Side-chain changes in a minibinder against the nucleoid-associated protein TBR22_10830

Target sequence (from Acidobacteriota, possibly a single domain of the protein): MTKADQTGIPKAEGRMTKADEVQMNIQKMMQQAQQMQEKMQRQMAETVIEATAGGGLVSVKVNGAKQLLAITLDPEAVNKDDVEMLQDAILAAVQDAQRKADEKMNSTMSGMLGGLKLPGM

Starting binder, 66 residues: SPEEREYKRQLLIKDSKKLIDVIEPDPKVKKMLKDYLEKGSDLEEVVKAAEEVLKILQKVINILTQ

Predicted complex (target, then binder):
């Protein structure tokens, strides 16, 4: 009943079981995860990726979430007799910027659980 | 009581799975971690499994916030 008790006798009031401790740690980590997601969303919105096309006459900026921030045209890129060339250059710059944004985000997420071992698996 | 222990076991599994869904981006790894939790047949086994899952998820948080 005393020292030989296999489980031990928990101290009085305020003592937590192991299950209660893990449950509390889950709740704390959920708060961390929410803060992590907010920080990552903010960092994505603040990251700027730039791409050019048309020999540098068209410039595009996107953020890490692939939202379009700016299009900059050199006046020499504007030719009313060949609007299709301008449209193609803008499209190419946007597509390149979005590809670069994907590459930047993917490099952050690779390789997270390499070499993981779980007991009994 | 046995009912309280079963409630706690199920709650640990449920809340651990919710945490996995929020933190782990790879669906294959999500499934692996959830299956590991489901192997726990009593409260003590689930407590141990959840502790290991939390260690892994903490590493994921650390990587994703660097």
């Amino acid at each position: 009943m005393t020292k030989a008790d296999q489980t031990g006798i928990p101290k009085a009031e305020g003592r937590m079981t192991k299950a209660d401790e893990v449950q509390m740690n889950i709740q704390k980590m959920m708060q961390q995860a929410q803060q992590m997601q907010e920080k990552m969303q903010r960092q994505m919105a603040e990251t700027v990726i730039e791409a050019t096309a048309g020999g540098g006459l068209v410039s595009v900026k996107v953020n890490g979430a692939k939202q379009l921030l700016a299009i900059t045209l050199d006046p020499e890129a504007v030719n009313k007799d060949d609007v299709e060339m301008l449209q193609d250059a803008i499209l190419a710059a946007v597509q390149d910027a979005q590809r670069k944004a994907d590459e930047k985000m993917n490099s952050t997420m690779s390789g997270m659980l390499g070499g993981l071992k779980l007991p009994g698996m | 009581s046995p009912e309280e222990r079963e409630y706690k076991r199920q709650l640990l599994i449920k809340d651990s799975k919710k945490l996995i869904d929020v933190i782990e981006p790879d669906p294959k790894v999500k499934k692996m971690l959830k299956d590991y939790l489901e192997k726990g047949s009593d409260l003590e086994e689930v407590v141990k499994a959840a502790e290991e899952v939390l260690k892994i998820l903490q590493k994921v948080i650390n990587i994703l916030t660097q």

The site was a largely nonpolar, methionine-rich surface formed by the target's helical residues from K18 to Q43, a second helical stretch around M109, M112 and L113, and the tail from L116 to M121. The binder's first and third helices lay along the K18 to Q43 stretch, while its second helix and part of its third met the C-terminal region. All structures and binding effects described here were computed, and none was measured.

Each variant was compared with the parent, meaning the best design up to that point. Changes always refer to binder residues, and since they came in groups, individual explanations are inferences.

With K8->Q + L19->A + T65->M, predicted binding was unchanged. In the first helix, glutamine gave up the salt bridge to target D20, and alanine lost most of leucine's contact with target I26, M29 and M30. At the end of the third helix, methionine reached beyond target M36 to Q35 and K39, which may have offset those losses.

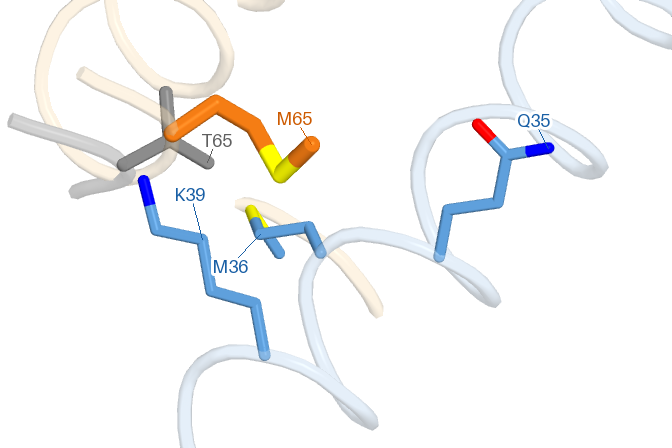
T65->M beside target Q35, M36 and K39, with the old side chain in gray, the new one in orange and the target's residues in blue. The close-ups each come from a single predicted structure, whose polar contacts are dashed; the text follows the consensus of the predictions, so the two can differ.

K8->Q + V22->A + T65->M was predicted to be neutral. The salt bridge went again, and binder M65 again reached target K39. Alanine at 22 kept both the contact with target M30 and the hydrogen bond to Q37, which uses the backbone and so needs no particular side chain.

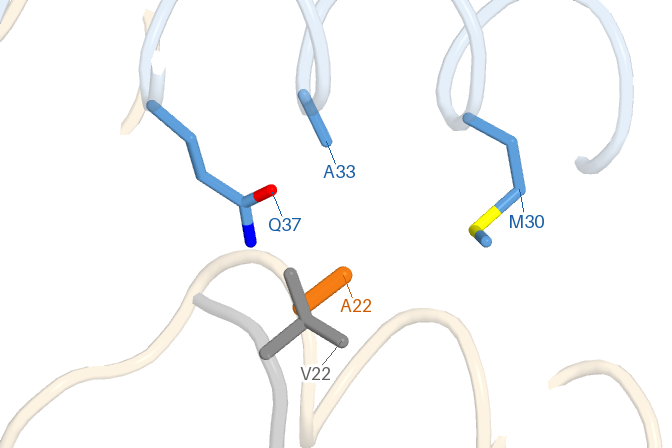
V22->A with target M30, A33 and Q37.

For K8->S + D15->E + E51->A, predicted binding was much weaker, and the binder could not be placed reliably. All three positions had made polar interactions: K8 and E51 formed salt bridges with target D20 and K18, and D15 hydrogen-bonded to target Q23. Losing the D20 bridge had been tolerated before, so suspicion fell more on the other two changes.

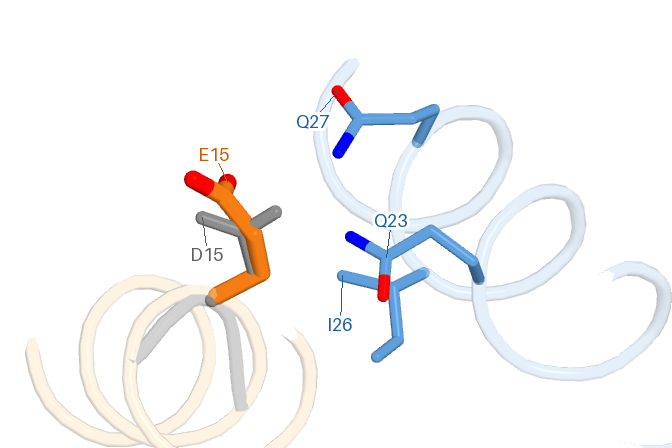
D15->E near target Q23, I26 and Q27, with the variant overlaid on the parent's pose.

The predicted effect of L11->I + K18->A + P25->A was strongly negative, leaving no trustworthy model of the complex. Binder L11 had rested against target Q23, and binder K18 only grazed target M30. P25 had met target M109 and M112 from the loop after the first helix, so removing its rigid ring may have cost both contact and loop shape.

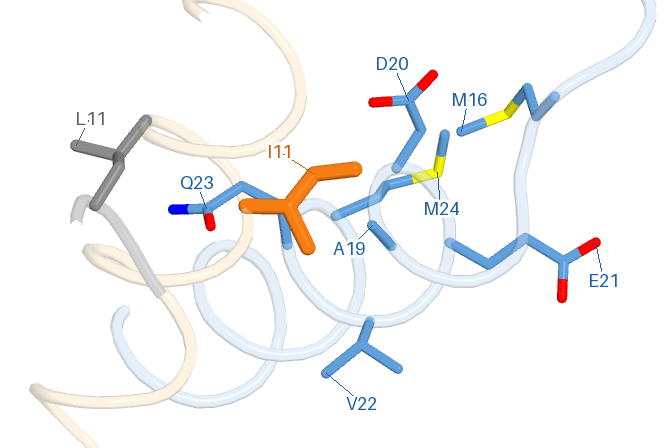
L11->I superimposed on the parent's pose, near target M16 and A19 through M24.

K8->L + L43->I + T65->S was predicted to be highly deleterious, with the binding mode left uncertain. The parent's residues had contacted target D20, A19 and M36, respectively. Leucine cannot pair with an aspartate, isoleucine branches closer to the backbone, and serine offers less nonpolar surface, but these modest differences did not explain so large a drop.

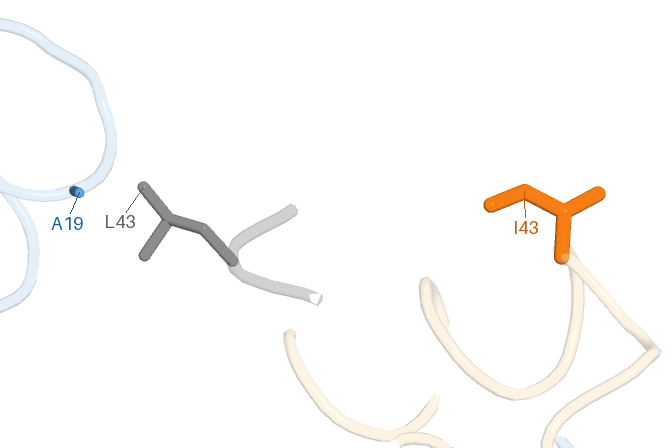
L43->I and target A19, shown in the parent's pose.

K8->R + V29->T + V47->A left predicted binding about the same. Arginine kept the bridge to target D20 and added a hydrogen bond to T17, though it also brought its positive charge near target K11. Threonine in the second helix still touched target L113, and alanine in the third still touched target K18 and A19.

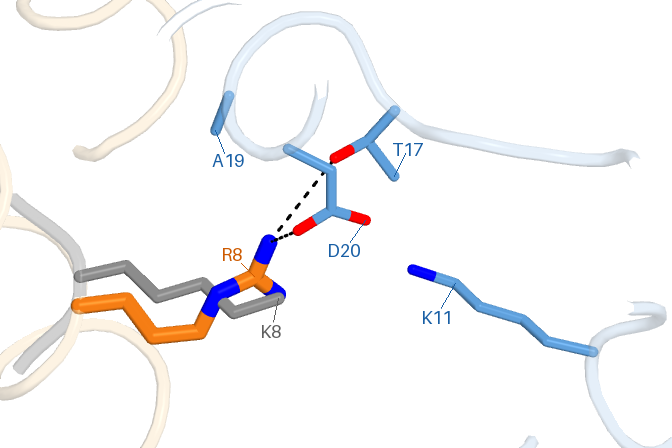
K8->R among target K11, T17, A19 and D20.

L54->I + L57->K + L64->I, all in the third helix, was predicted to destabilize the complex. The binder shifted, with position 54 losing target N25 and position 64 losing target M40 despite a new backbone hydrogen bond to K39. Lysine at 57 remained at the fringe of target M29, a poor partner for a charge. Isoleucine's different shape may have fitted less well at either site.

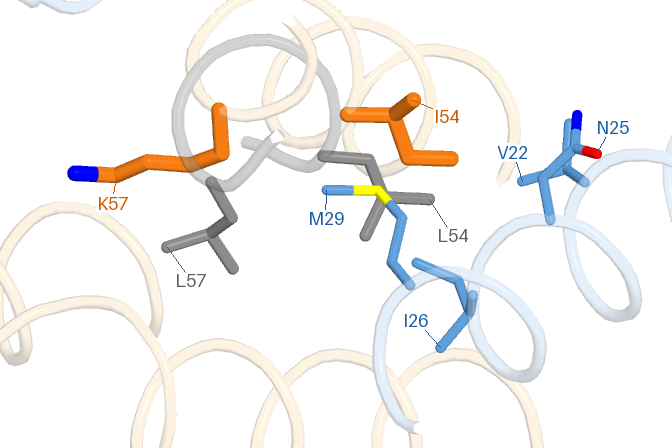
L54->I and L57->K with target V22, N25, I26 and M29.

Predicted binding was reduced by L19->Y + E24->M + T65->Y. Tyrosine at 19 kept target M29 and M30 but lost I26, and nearby binder D15 and I23 also lost contacts, suggesting that the ring was awkward there. Methionine in the loop only brushed target M109, while tyrosine at 65 kept target M36 and gained a backbone hydrogen bond to Q43.

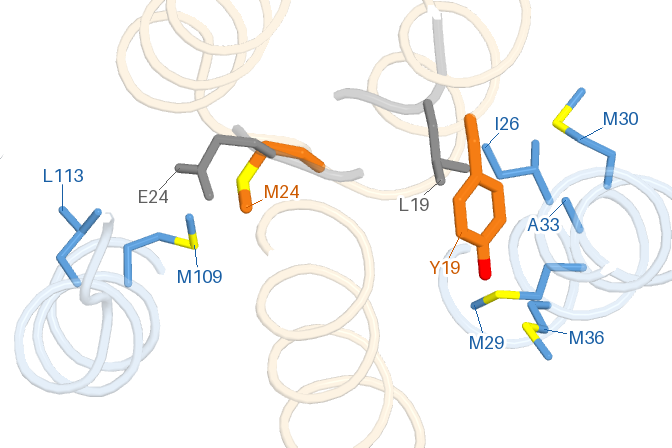
L19->Y and E24->M with target I26, M29, M30, A33, M36, M109 and L113.

V47->T + V60->T + T65->M had a neutral predicted effect. Threonine is close to valine in shape, and it preserved the contacts with target K18 and A19 at position 47 and with target M112 at 60. Position 47 also picked up target V22 as binder E51 let go of it, and M65 reached target K39 as before.

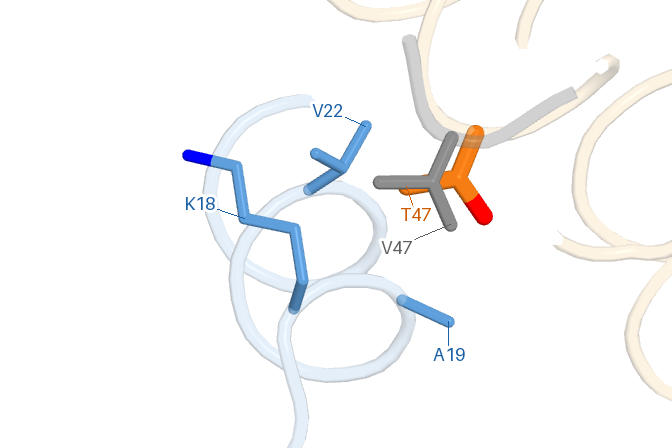
V47->T facing target K18, A19 and V22.

With L19->K + L43->F + T65->V, predicted binding was far weaker and no dependable pose emerged. Lysine put a charge where leucine had sat among target I26, M29 and M30, a plausible source of trouble. Phenylalanine might also have crowded target A19, whereas valine was a milder substitution beside target M36.

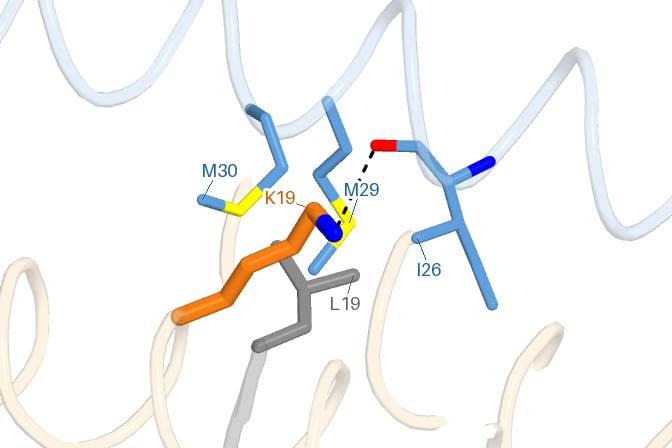
L19->K with target I26, M29 and M30.

E24->M + V60->F + L64->V was predicted to be beneficial, and this variant became the parent. Valine at 60 had touched only target M112, but phenylalanine reached M36, M109, L113 and L116, spanning both helical stretches. The smaller valine at 64 kept target M36, M40 and M112, perhaps while leaving room for the ring one turn away. Methionine at 24 met target L113, where glutamate had made no lasting contact. A broader nonpolar patch was the likely benefit, though no change was tested alone.

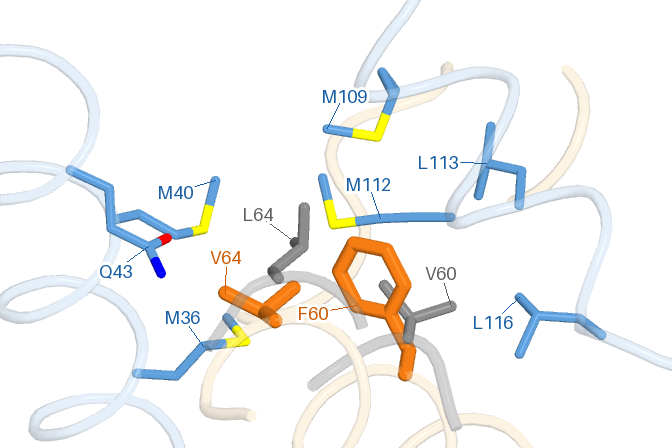
L64->V and V60->F with target M36, M40, Q43, M109, M112, L113 and L116.

On this new parent, L19->A + M24->I + V64->L greatly reduced predicted binding. Alanine retained only target M30, isoleucine lost target L113, and leucine at 64 traded target M112 for M109. Both A19 and L64 had been tolerated earlier, so the harm may have come from the loop change, from the combination, or from leucine now sitting beside binder F60.

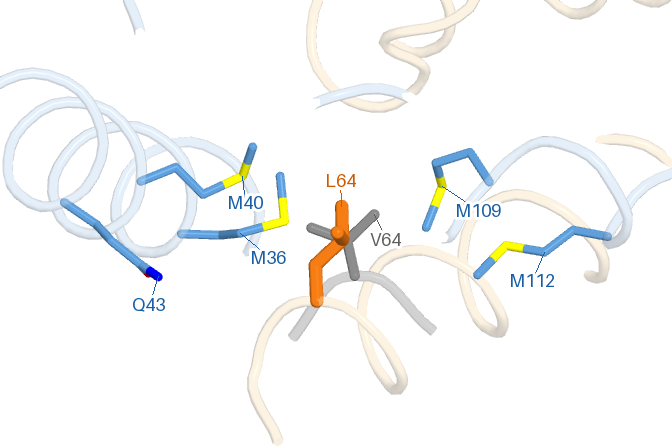
V64->L near target M36, M40, Q43, M109 and M112.

K8->T + L12->S + Q58->W had a large negative predicted effect, and the binder's placement became unreliable. K8 was by then only marginally involved. Serine removed a leucine that had covered target V22 and Q23, and tryptophan added considerable bulk beside target M29; either could have been responsible.

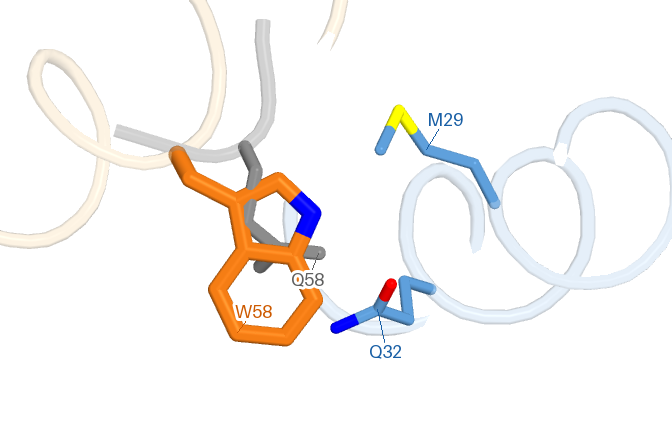
Q58->W beside target M29 and Q32, with the variant laid over the parent's pose.

Predicted binding was essentially unchanged for M32->Y + I56->L + K59->I, all facing the target's tail. Tyrosine kept target L118 and M121 and added a hydrogen bond to the backbone of P119. Leucine at 56 lost P119, while isoleucine at 59 made firmer contact with target L116. The gains and losses appeared to cancel.

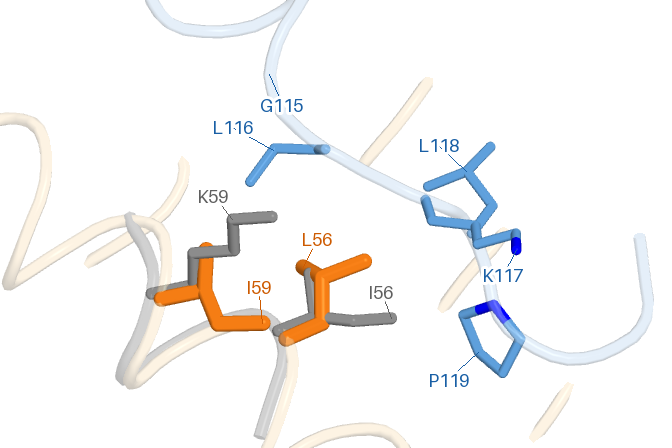
I56->L and K59->I along target G115, L116, K117, L118 and P119.

V22->A + V47->L + T65->M improved predicted binding and was carried forward as the parent. Alanine kept its interactions with target M30 and Q37, leucine extended from target K18 and A19 to V22, and methionine added target Q35 to M36 and K39. A22 and M65 had appeared together in a neutral variant, which hinted at a role for L47. The parent differed, however, and threonine at 47 had also reached target V22 without a gain, so the credit belonged to the group.

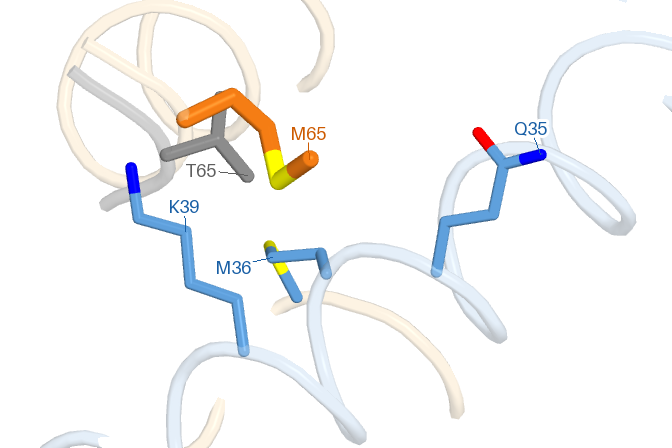
T65->M against target Q35, M36 and K39.

E4->D + L11->I + I61->R made no appreciable difference to predicted binding. Positions 4 and 11 were peripheral, with at most faint contact before and after. Arginine kept target Q32 and M36, added M29 and hydrogen-bonded to Q32, but binder I23 and L54 lost their hold on M29, possibly erasing any benefit.

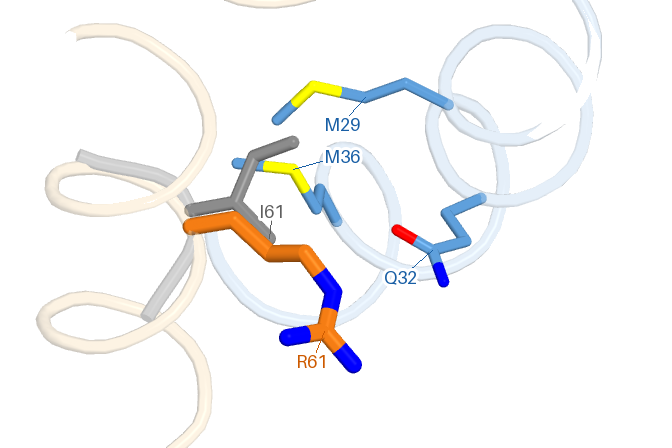
I61->R with target M29, Q32 and M36.

P25->I + L47->T + L54->H was predicted to destabilize the complex severely. Isoleucine in the loop lost target M109 and only skimmed L113, and threonine gave up target V22. Histidine lost target N25 and placed a polar ring against I26 and M29. Each change thinned the packing, and new contacts from the first helix apparently did not compensate.

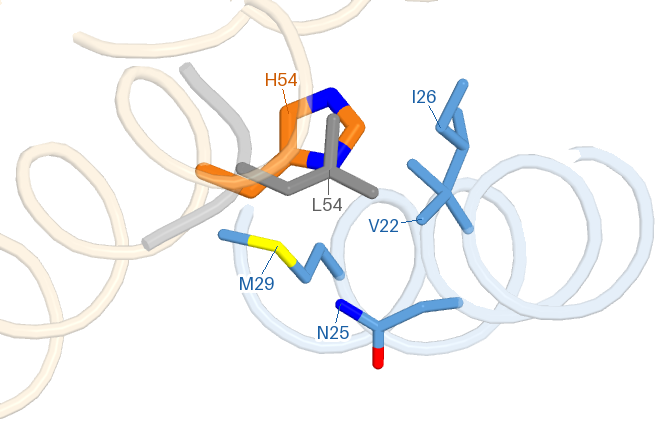
L54->H with target V22, N25, I26 and M29.

The best design overall carried V22->A + E24->M + V47->L + V60->F + L64->V + T65->M. Its interface was modelled confidently, and its predicted binding was much stronger than that of the starting binder.

Final sequence: SPEEREYKRQLLIKDSKKLIDAIMPDPKVKKMLKDYLEKGSDLEEVLKAAEEVLKILQKFINIVMQ

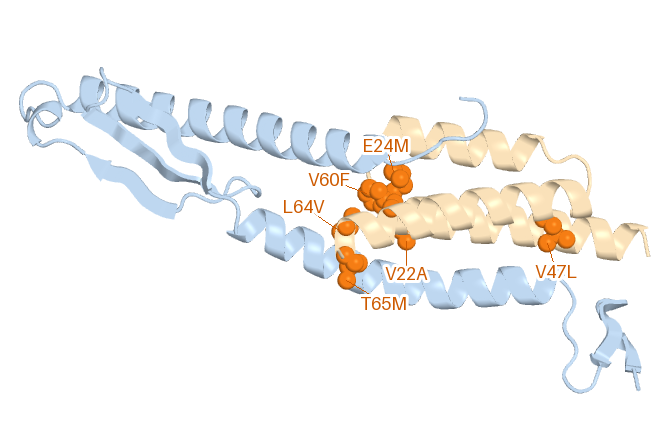
The whole final complex, with the target in pale blue, the binder in pale orange and side chains that differ from the start as orange spheres.

For this target, the predictions favor broad nonpolar coverage. At one end, that means an aromatic residue at binder position 60 reaching target M36, M109, L113 and L116, accompanied by a compact valine at 64 and methionines at 24 and 65. Further along, they favor leucines at binder positions 12, 19, 47 and 54, covering the target from A19 to M30, with alanine sufficient at 22. Hydrophobic residues at 32, 33 and 56 suit the target's tail.

Binder D15 and E51, paired with target Q23 and K18, are worth keeping, as are P25 and L43, although all were changed only in combination. Positions 4, 8, 11 and 61 look more permissive. The predictions argue against a charge or aromatic ring at 19, isoleucine or histidine at 54, and serine at 12 together with tryptophan at 58. Extra side-chain hydrogen bonds at the edges brought no net predicted gain in the variants that carried them.